# A minibinder against a DUF5753 protein

The target was a DUF5753 domain-containing protein from Actinomycetes.

Target sequence: MYSPTLIPGLLQAEGYAAALLSSIGRFRGIPVNDGAEAGAARVDRSHIIREPGRRFVFLIEEAALTYRVGDADAMAAQLGYLLSAGALPSVSLGVVPSSVSRDQGMWPQEIFHVYDDNVVSVELLSAQVNITQPSEVEMYVRAFEQLRGMAVYGAAARALVVKAIEALA

Starting binder: GKRYQAFVFPNDDSDDPDAYVLYLIILDSDDSGGTGLEPVKFDIDEAAENKEKYPEAKDAFEEAVEEFEKNR

All structures and changes in binding described here were computed, and none was checked by experiment.

## R3K/Q5R/N71H

This mutant was predicted to bind about as tightly as its parent, the best binder so far, and was set aside. On the binder's first strand, K3 kept the salt bridge to target D73, while R5 traded hydrogen bonds to the target backbone for a salt bridge to that same aspartate. H71, in the second helix, lay against target R50 and L88 but lost asparagine's hydrogen bond to R50.

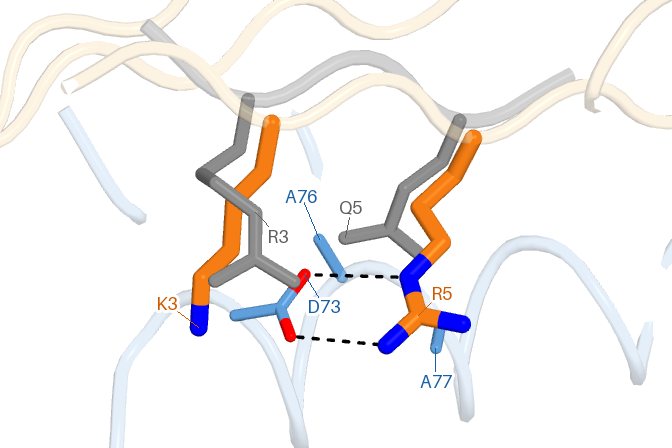
Q5R and R3K near target D73, A76 and A77, with old side chains gray, new ones orange and target residues blue. Only one of the repeated predictions is pictured each time, with dashes for its possible hydrogen bonds; the description keeps to bonds found in a majority of the models.

## Q5L/V8L/D12N/L27D

These swaps were expected to reduce affinity sharply, and no reliable binding pose emerged. Leucine could not make Q5's side-chain hydrogen bonds, N12 lacked the charge that paired with target R158, and D27 put a carboxylate where leucine had touched target D73. Any of these could have hurt.

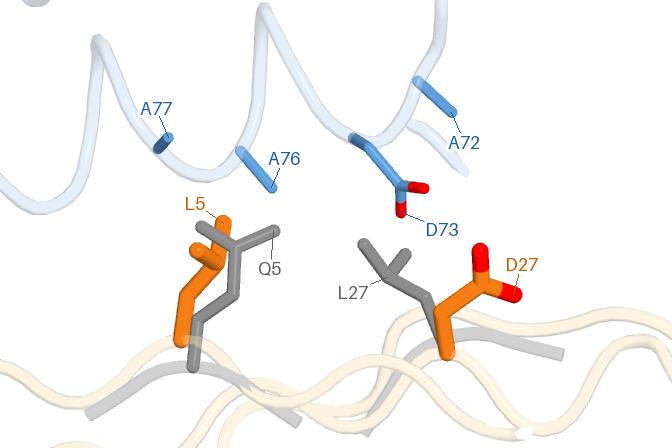
Q5L and L27D overlaid on the parent's pose, near target A72, D73, A76 and A77.

## D12Y

This single swap was predicted to weaken binding greatly, leaving the binder's placement uncertain. D12, in a loop, had rested against target A155 and formed a salt bridge with R158. Tyrosine removed the charge and added bulk, so the site probably preferred a small acidic residue.

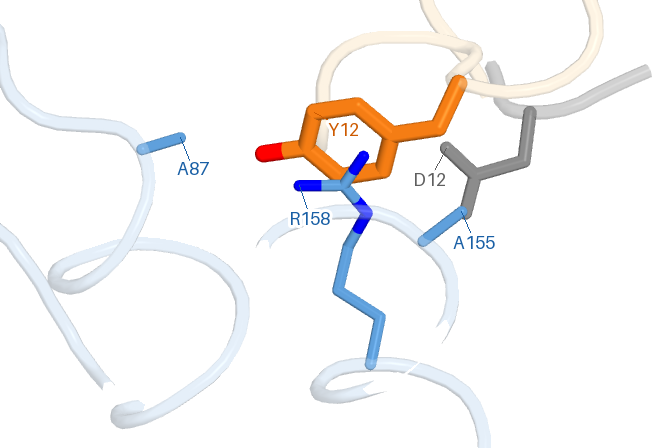
D12Y overlaid on the parent's pose, near target A87, A155 and R158.

## F7V/V8Q/T35N

Predicted binding was far weaker, with no dependable pose. The first strand's F7 had covered target A77, G80 and Y81, where glycine leaves room for a ring against the helix. Valine's short reach was the likeliest problem, since binder V8 and T35 had only grazed the target.

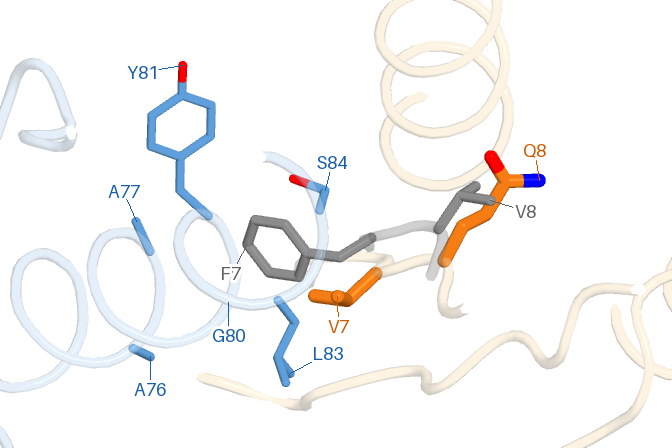
F7V and V8Q overlaid on the parent's pose, near target A77, G80, Y81 and S84.

## R3H/Q5E/Y23Q/L27R

The mutant was predicted to bind much more weakly and could not be placed with confidence. Around target D73, it gave up R3's positive charge, introduced a possibly repulsive E5 and replaced L27 with a long, charged arginine. It also removed the second strand's Y23 ring from target L83.

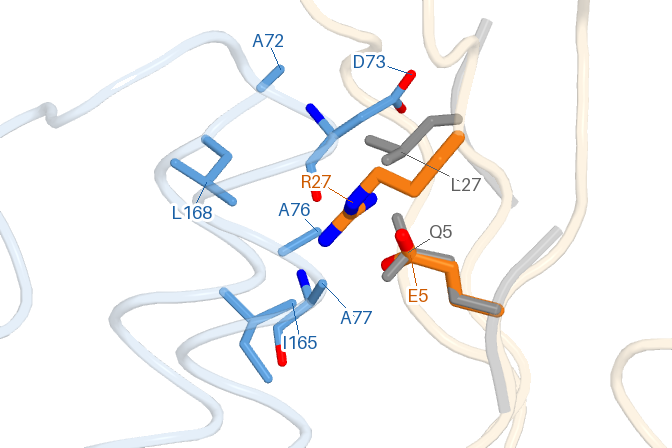
L27R and Q5E overlaid on the parent's pose, near target D73, A76 and A77.

## Q5K/F9K/L37V

A large loss of affinity was expected here, and the pose was unresolved. F9 had lain against target L83 and R158, so lysine brought like charges together, while valine shortened the third strand's reach toward target I165, L168 and A169. These seemed likelier causes than K5, since arginine had been tolerated there.

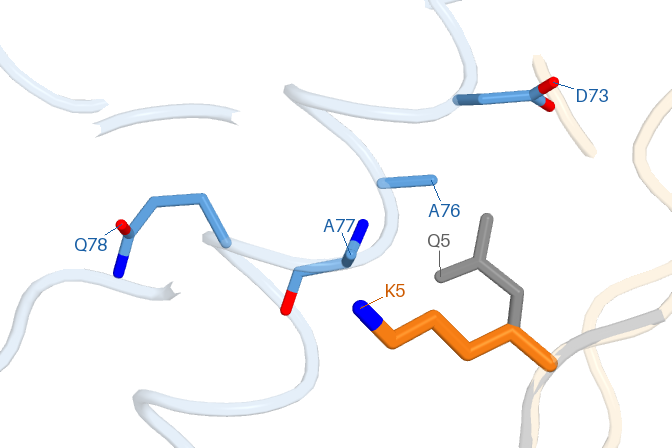
Q5K overlaid on the parent's pose, near target D73, A76 and A77.

## G36T

G36T was predicted to bind more tightly and became the parent. Neither residue at this third-strand position held a steady contact with the target. Threonine favors β-structure and may have stiffened the sheet. Binder I25 and L27 now reached target A76 and A72, respectively, although P39 drew away from target E166.

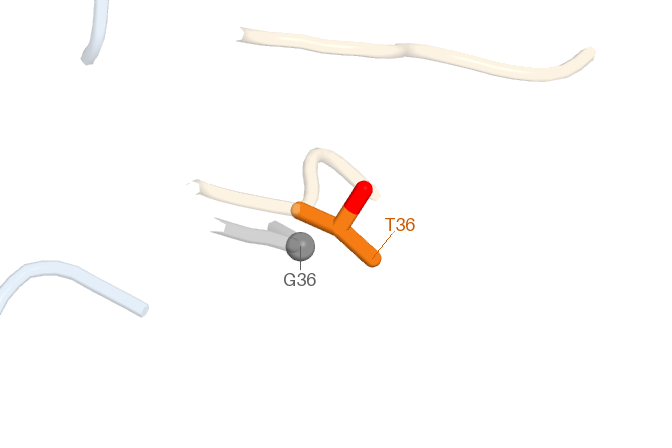
G36T, with no target residue close enough to draw.

## Q5H/P39T/D45S/K51V

These swaps were expected to enhance affinity, and all were carried forward. Where glutamine had bonded to the backbone of target D73 and A77, H5 hydrogen-bonded to D73 and still leaned on A77. Binder T39 only brushed the target, and S45 and V51 made no lasting contact. Histidine was a plausible contributor but was never tested alone.

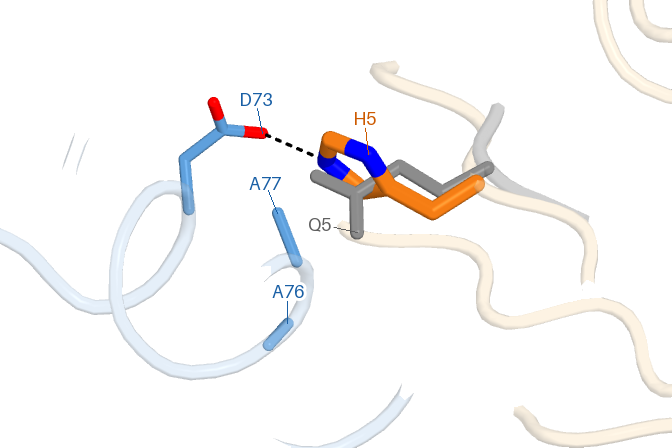
Q5H near target D73, A76 and A77.

## S32D/V51E/F61M

Predicted affinity hardly moved, and the parent stayed. The swaps fell in a loop and the two helices, none in steady contact with the target. Glutamate's acceptability at binder position 51 suggested that valine was not essential.

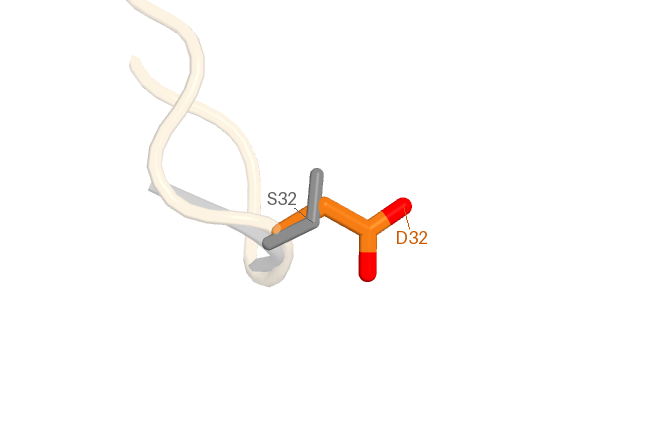
S32D, with no target residue nearby.

## S29K

S29K was predicted to bind much like the parent and was not adopted. This second-strand position made no persistent contact before or after. Nearby, binder L27 shifted from target D73 to A76, and T35 settled against target A72.

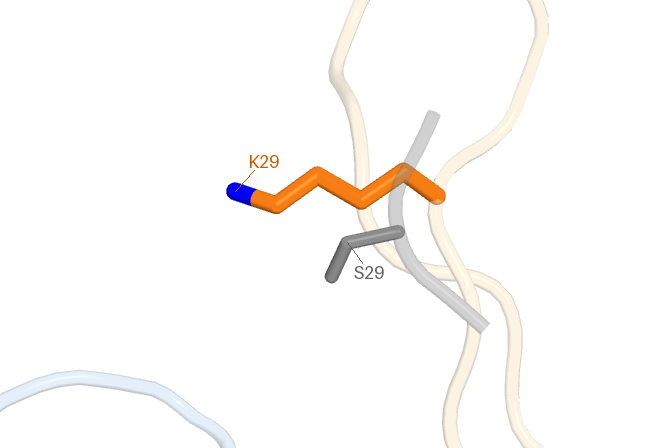
S29K, with no target residue within drawing range.

## H5L/D12N/Y23F

This combination was predicted to bind far more weakly, though it retained a pose. L5 touched target A76 and A77 but lost the hydrogen bond to D73. N12 reduced the salt bridge with target R158 to a hydrogen bond, and F23 kept target L83 while exchanging I165 for V162. The diminished polar pairing probably mattered, though the swaps were not separated.

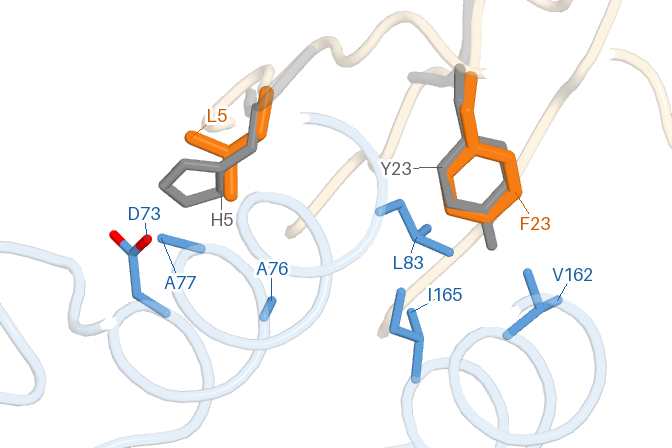
Y23F and H5L near target D73, A76, A77, L83, V162 and I165.

## S29K/G34N/A48P

Tighter binding was predicted, making this mutant the new parent. None of the three positions steadily touched the target. Binder L27 moved from target A72 to A76, and L37 lost target A169, which did not explain the gain. Since S29K alone had been neutral, N34 in the third strand or P48 in the first helix may have helped indirectly.

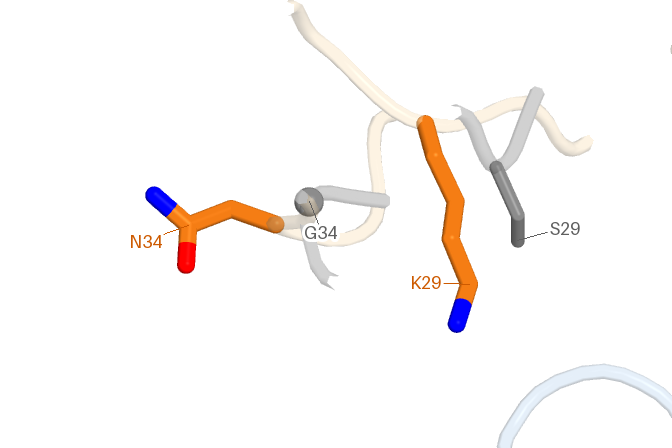
S29K and G34N, with no target residue close by.

## E66K

This charge reversal left expected affinity about the same and was dropped. Position 66, in the binder's second helix, had no stable target contact. Its neighbor E67 lost the salt bridge to target R50, suggesting that this pair was dispensable.

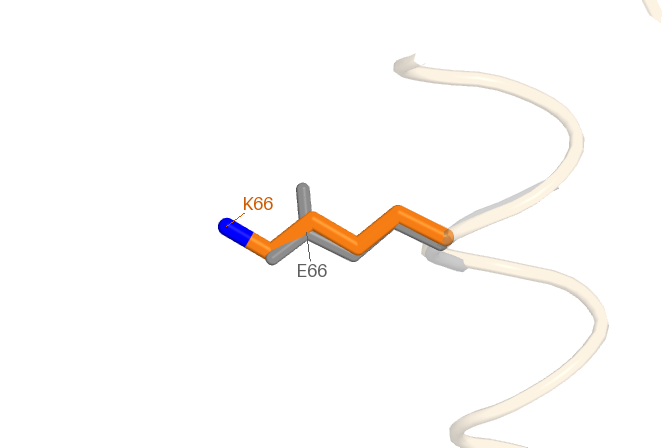
E66K, with no target residue near enough to show.

## R3Y/F7L/L37A/N71D

The mutant was predicted to bind far more weakly, with no trustworthy pose. It removed the F7 ring from target A77, G80 and Y81 and cut back L37, which had touched target I165. It also altered binder R3 beside target D73 and N71 beside target R50 and L88. Lost hydrophobic coverage was a reasonable, unproven explanation.

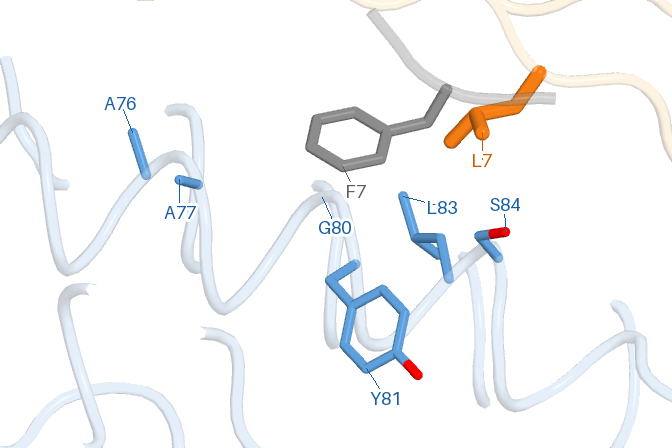
F7L overlaid on the parent's pose, near target A77, G80 and Y81.

## F9A

F9A was expected to reduce affinity. Alanine still touched target L83 but no longer reached R158, whose flat guanidinium group suits an aromatic partner. Binder H5 also slipped off target A77, and Y23 off I165, so the ring may have helped seat the whole sheet.

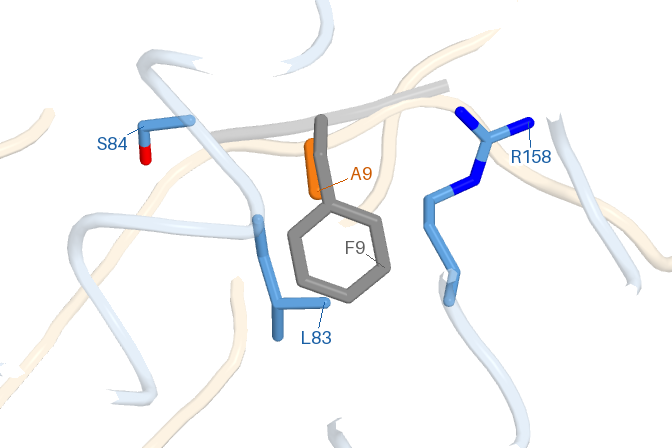
F9A near target L83, S84 and R158.

## A19S

No appreciable change in binding was predicted, and the parent was retained. The added hydroxyl sat in a binder loop that did not engage the target.

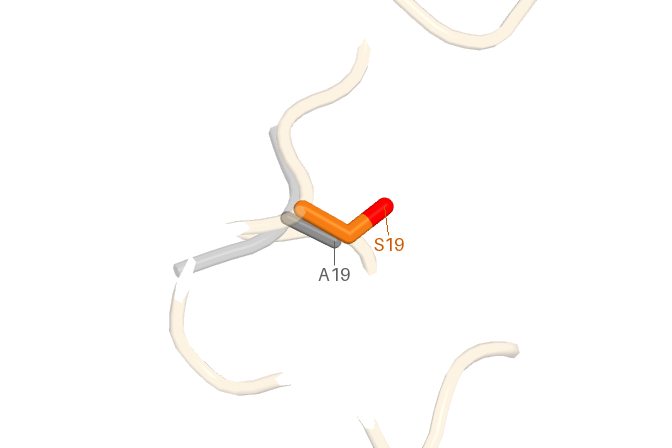
A19S, with no target residue in range.

## D43P

This mutant, too, was predicted to bind about as well as the parent and was not kept. Neither aspartate nor proline at this third-strand position made a steady target contact.

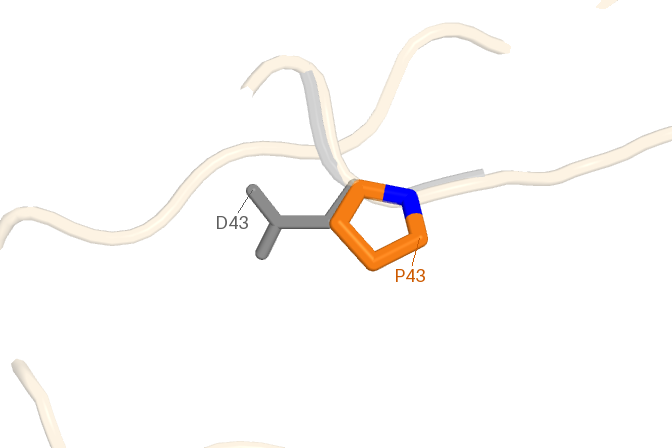
D43P, with no target residue close enough to appear.

## H5P/F9Y/T35D/L37Q

Much weaker binding was predicted for these swaps. P5 lost hold of target D73 and A77, and binder R3 also left D73. Proline, lacking an amide hydrogen, may have disturbed the first strand. Y9 and D35 preserved their predecessors' contacts, while Q37 replaced nonpolar contact with target I165 by a hydrogen bond to its backbone and a contact with A169.

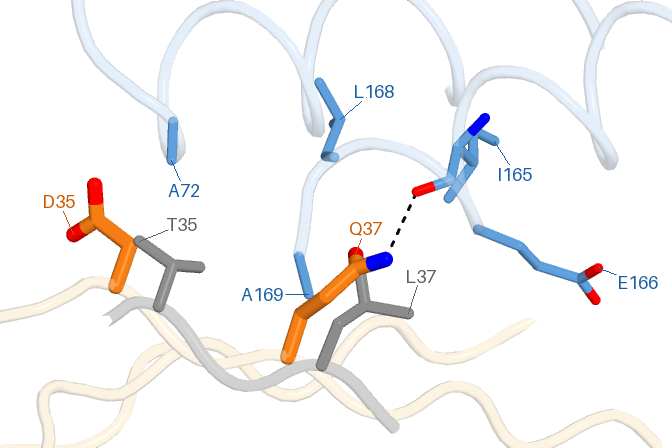
L37Q and T35D near target A72, I165 and A169.

## The final design

The best design was the S29K/G34N/A48P mutant, carrying Q5H/S29K/G34N/G36T/P39T/D45S/A48P/K51V in all. It was predicted to bind far more tightly than the starting binder, with a confidently modelled interface.

Final binder: GKRYHAFVFPNDDSDDPDAYVLYLIILDKDDSGNTTLETVKFDISEAPENVEKYPEAKDAFEEAVEEFEKNR

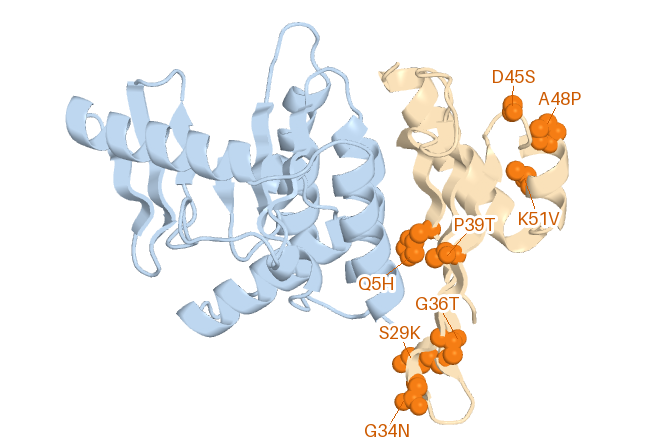
The final complex, with the target pale blue, the binder pale orange and side chains differing from the start as orange spheres.

## What this target wants

The predictions favored a binder sheet laid across the target's helices. Single swaps gave the clearest support to a small acidic residue at binder position 12, paired with target R158, and an aromatic ring at 9, against target L83 and R158. Combined swaps suggested keeping F7 over target A77, G80 and Y81, and a hydrogen-bond donor such as histidine at 5 beside target D73.

Binder Y23, I25, L27 and L37 supplied largely nonpolar contact with target A76, L83 and I165, while the E67 salt bridge to target R50 appeared optional. Gains in predicted affinity came mostly with swaps outside direct contact, most clearly the strand-favoring threonine at 36. The predictions argued against shrinking F9 or putting a bulky neutral residue at 12 and, less directly, against trimming F7 or L37, neutralizing D12, or placing leucine, proline or an acid at 5.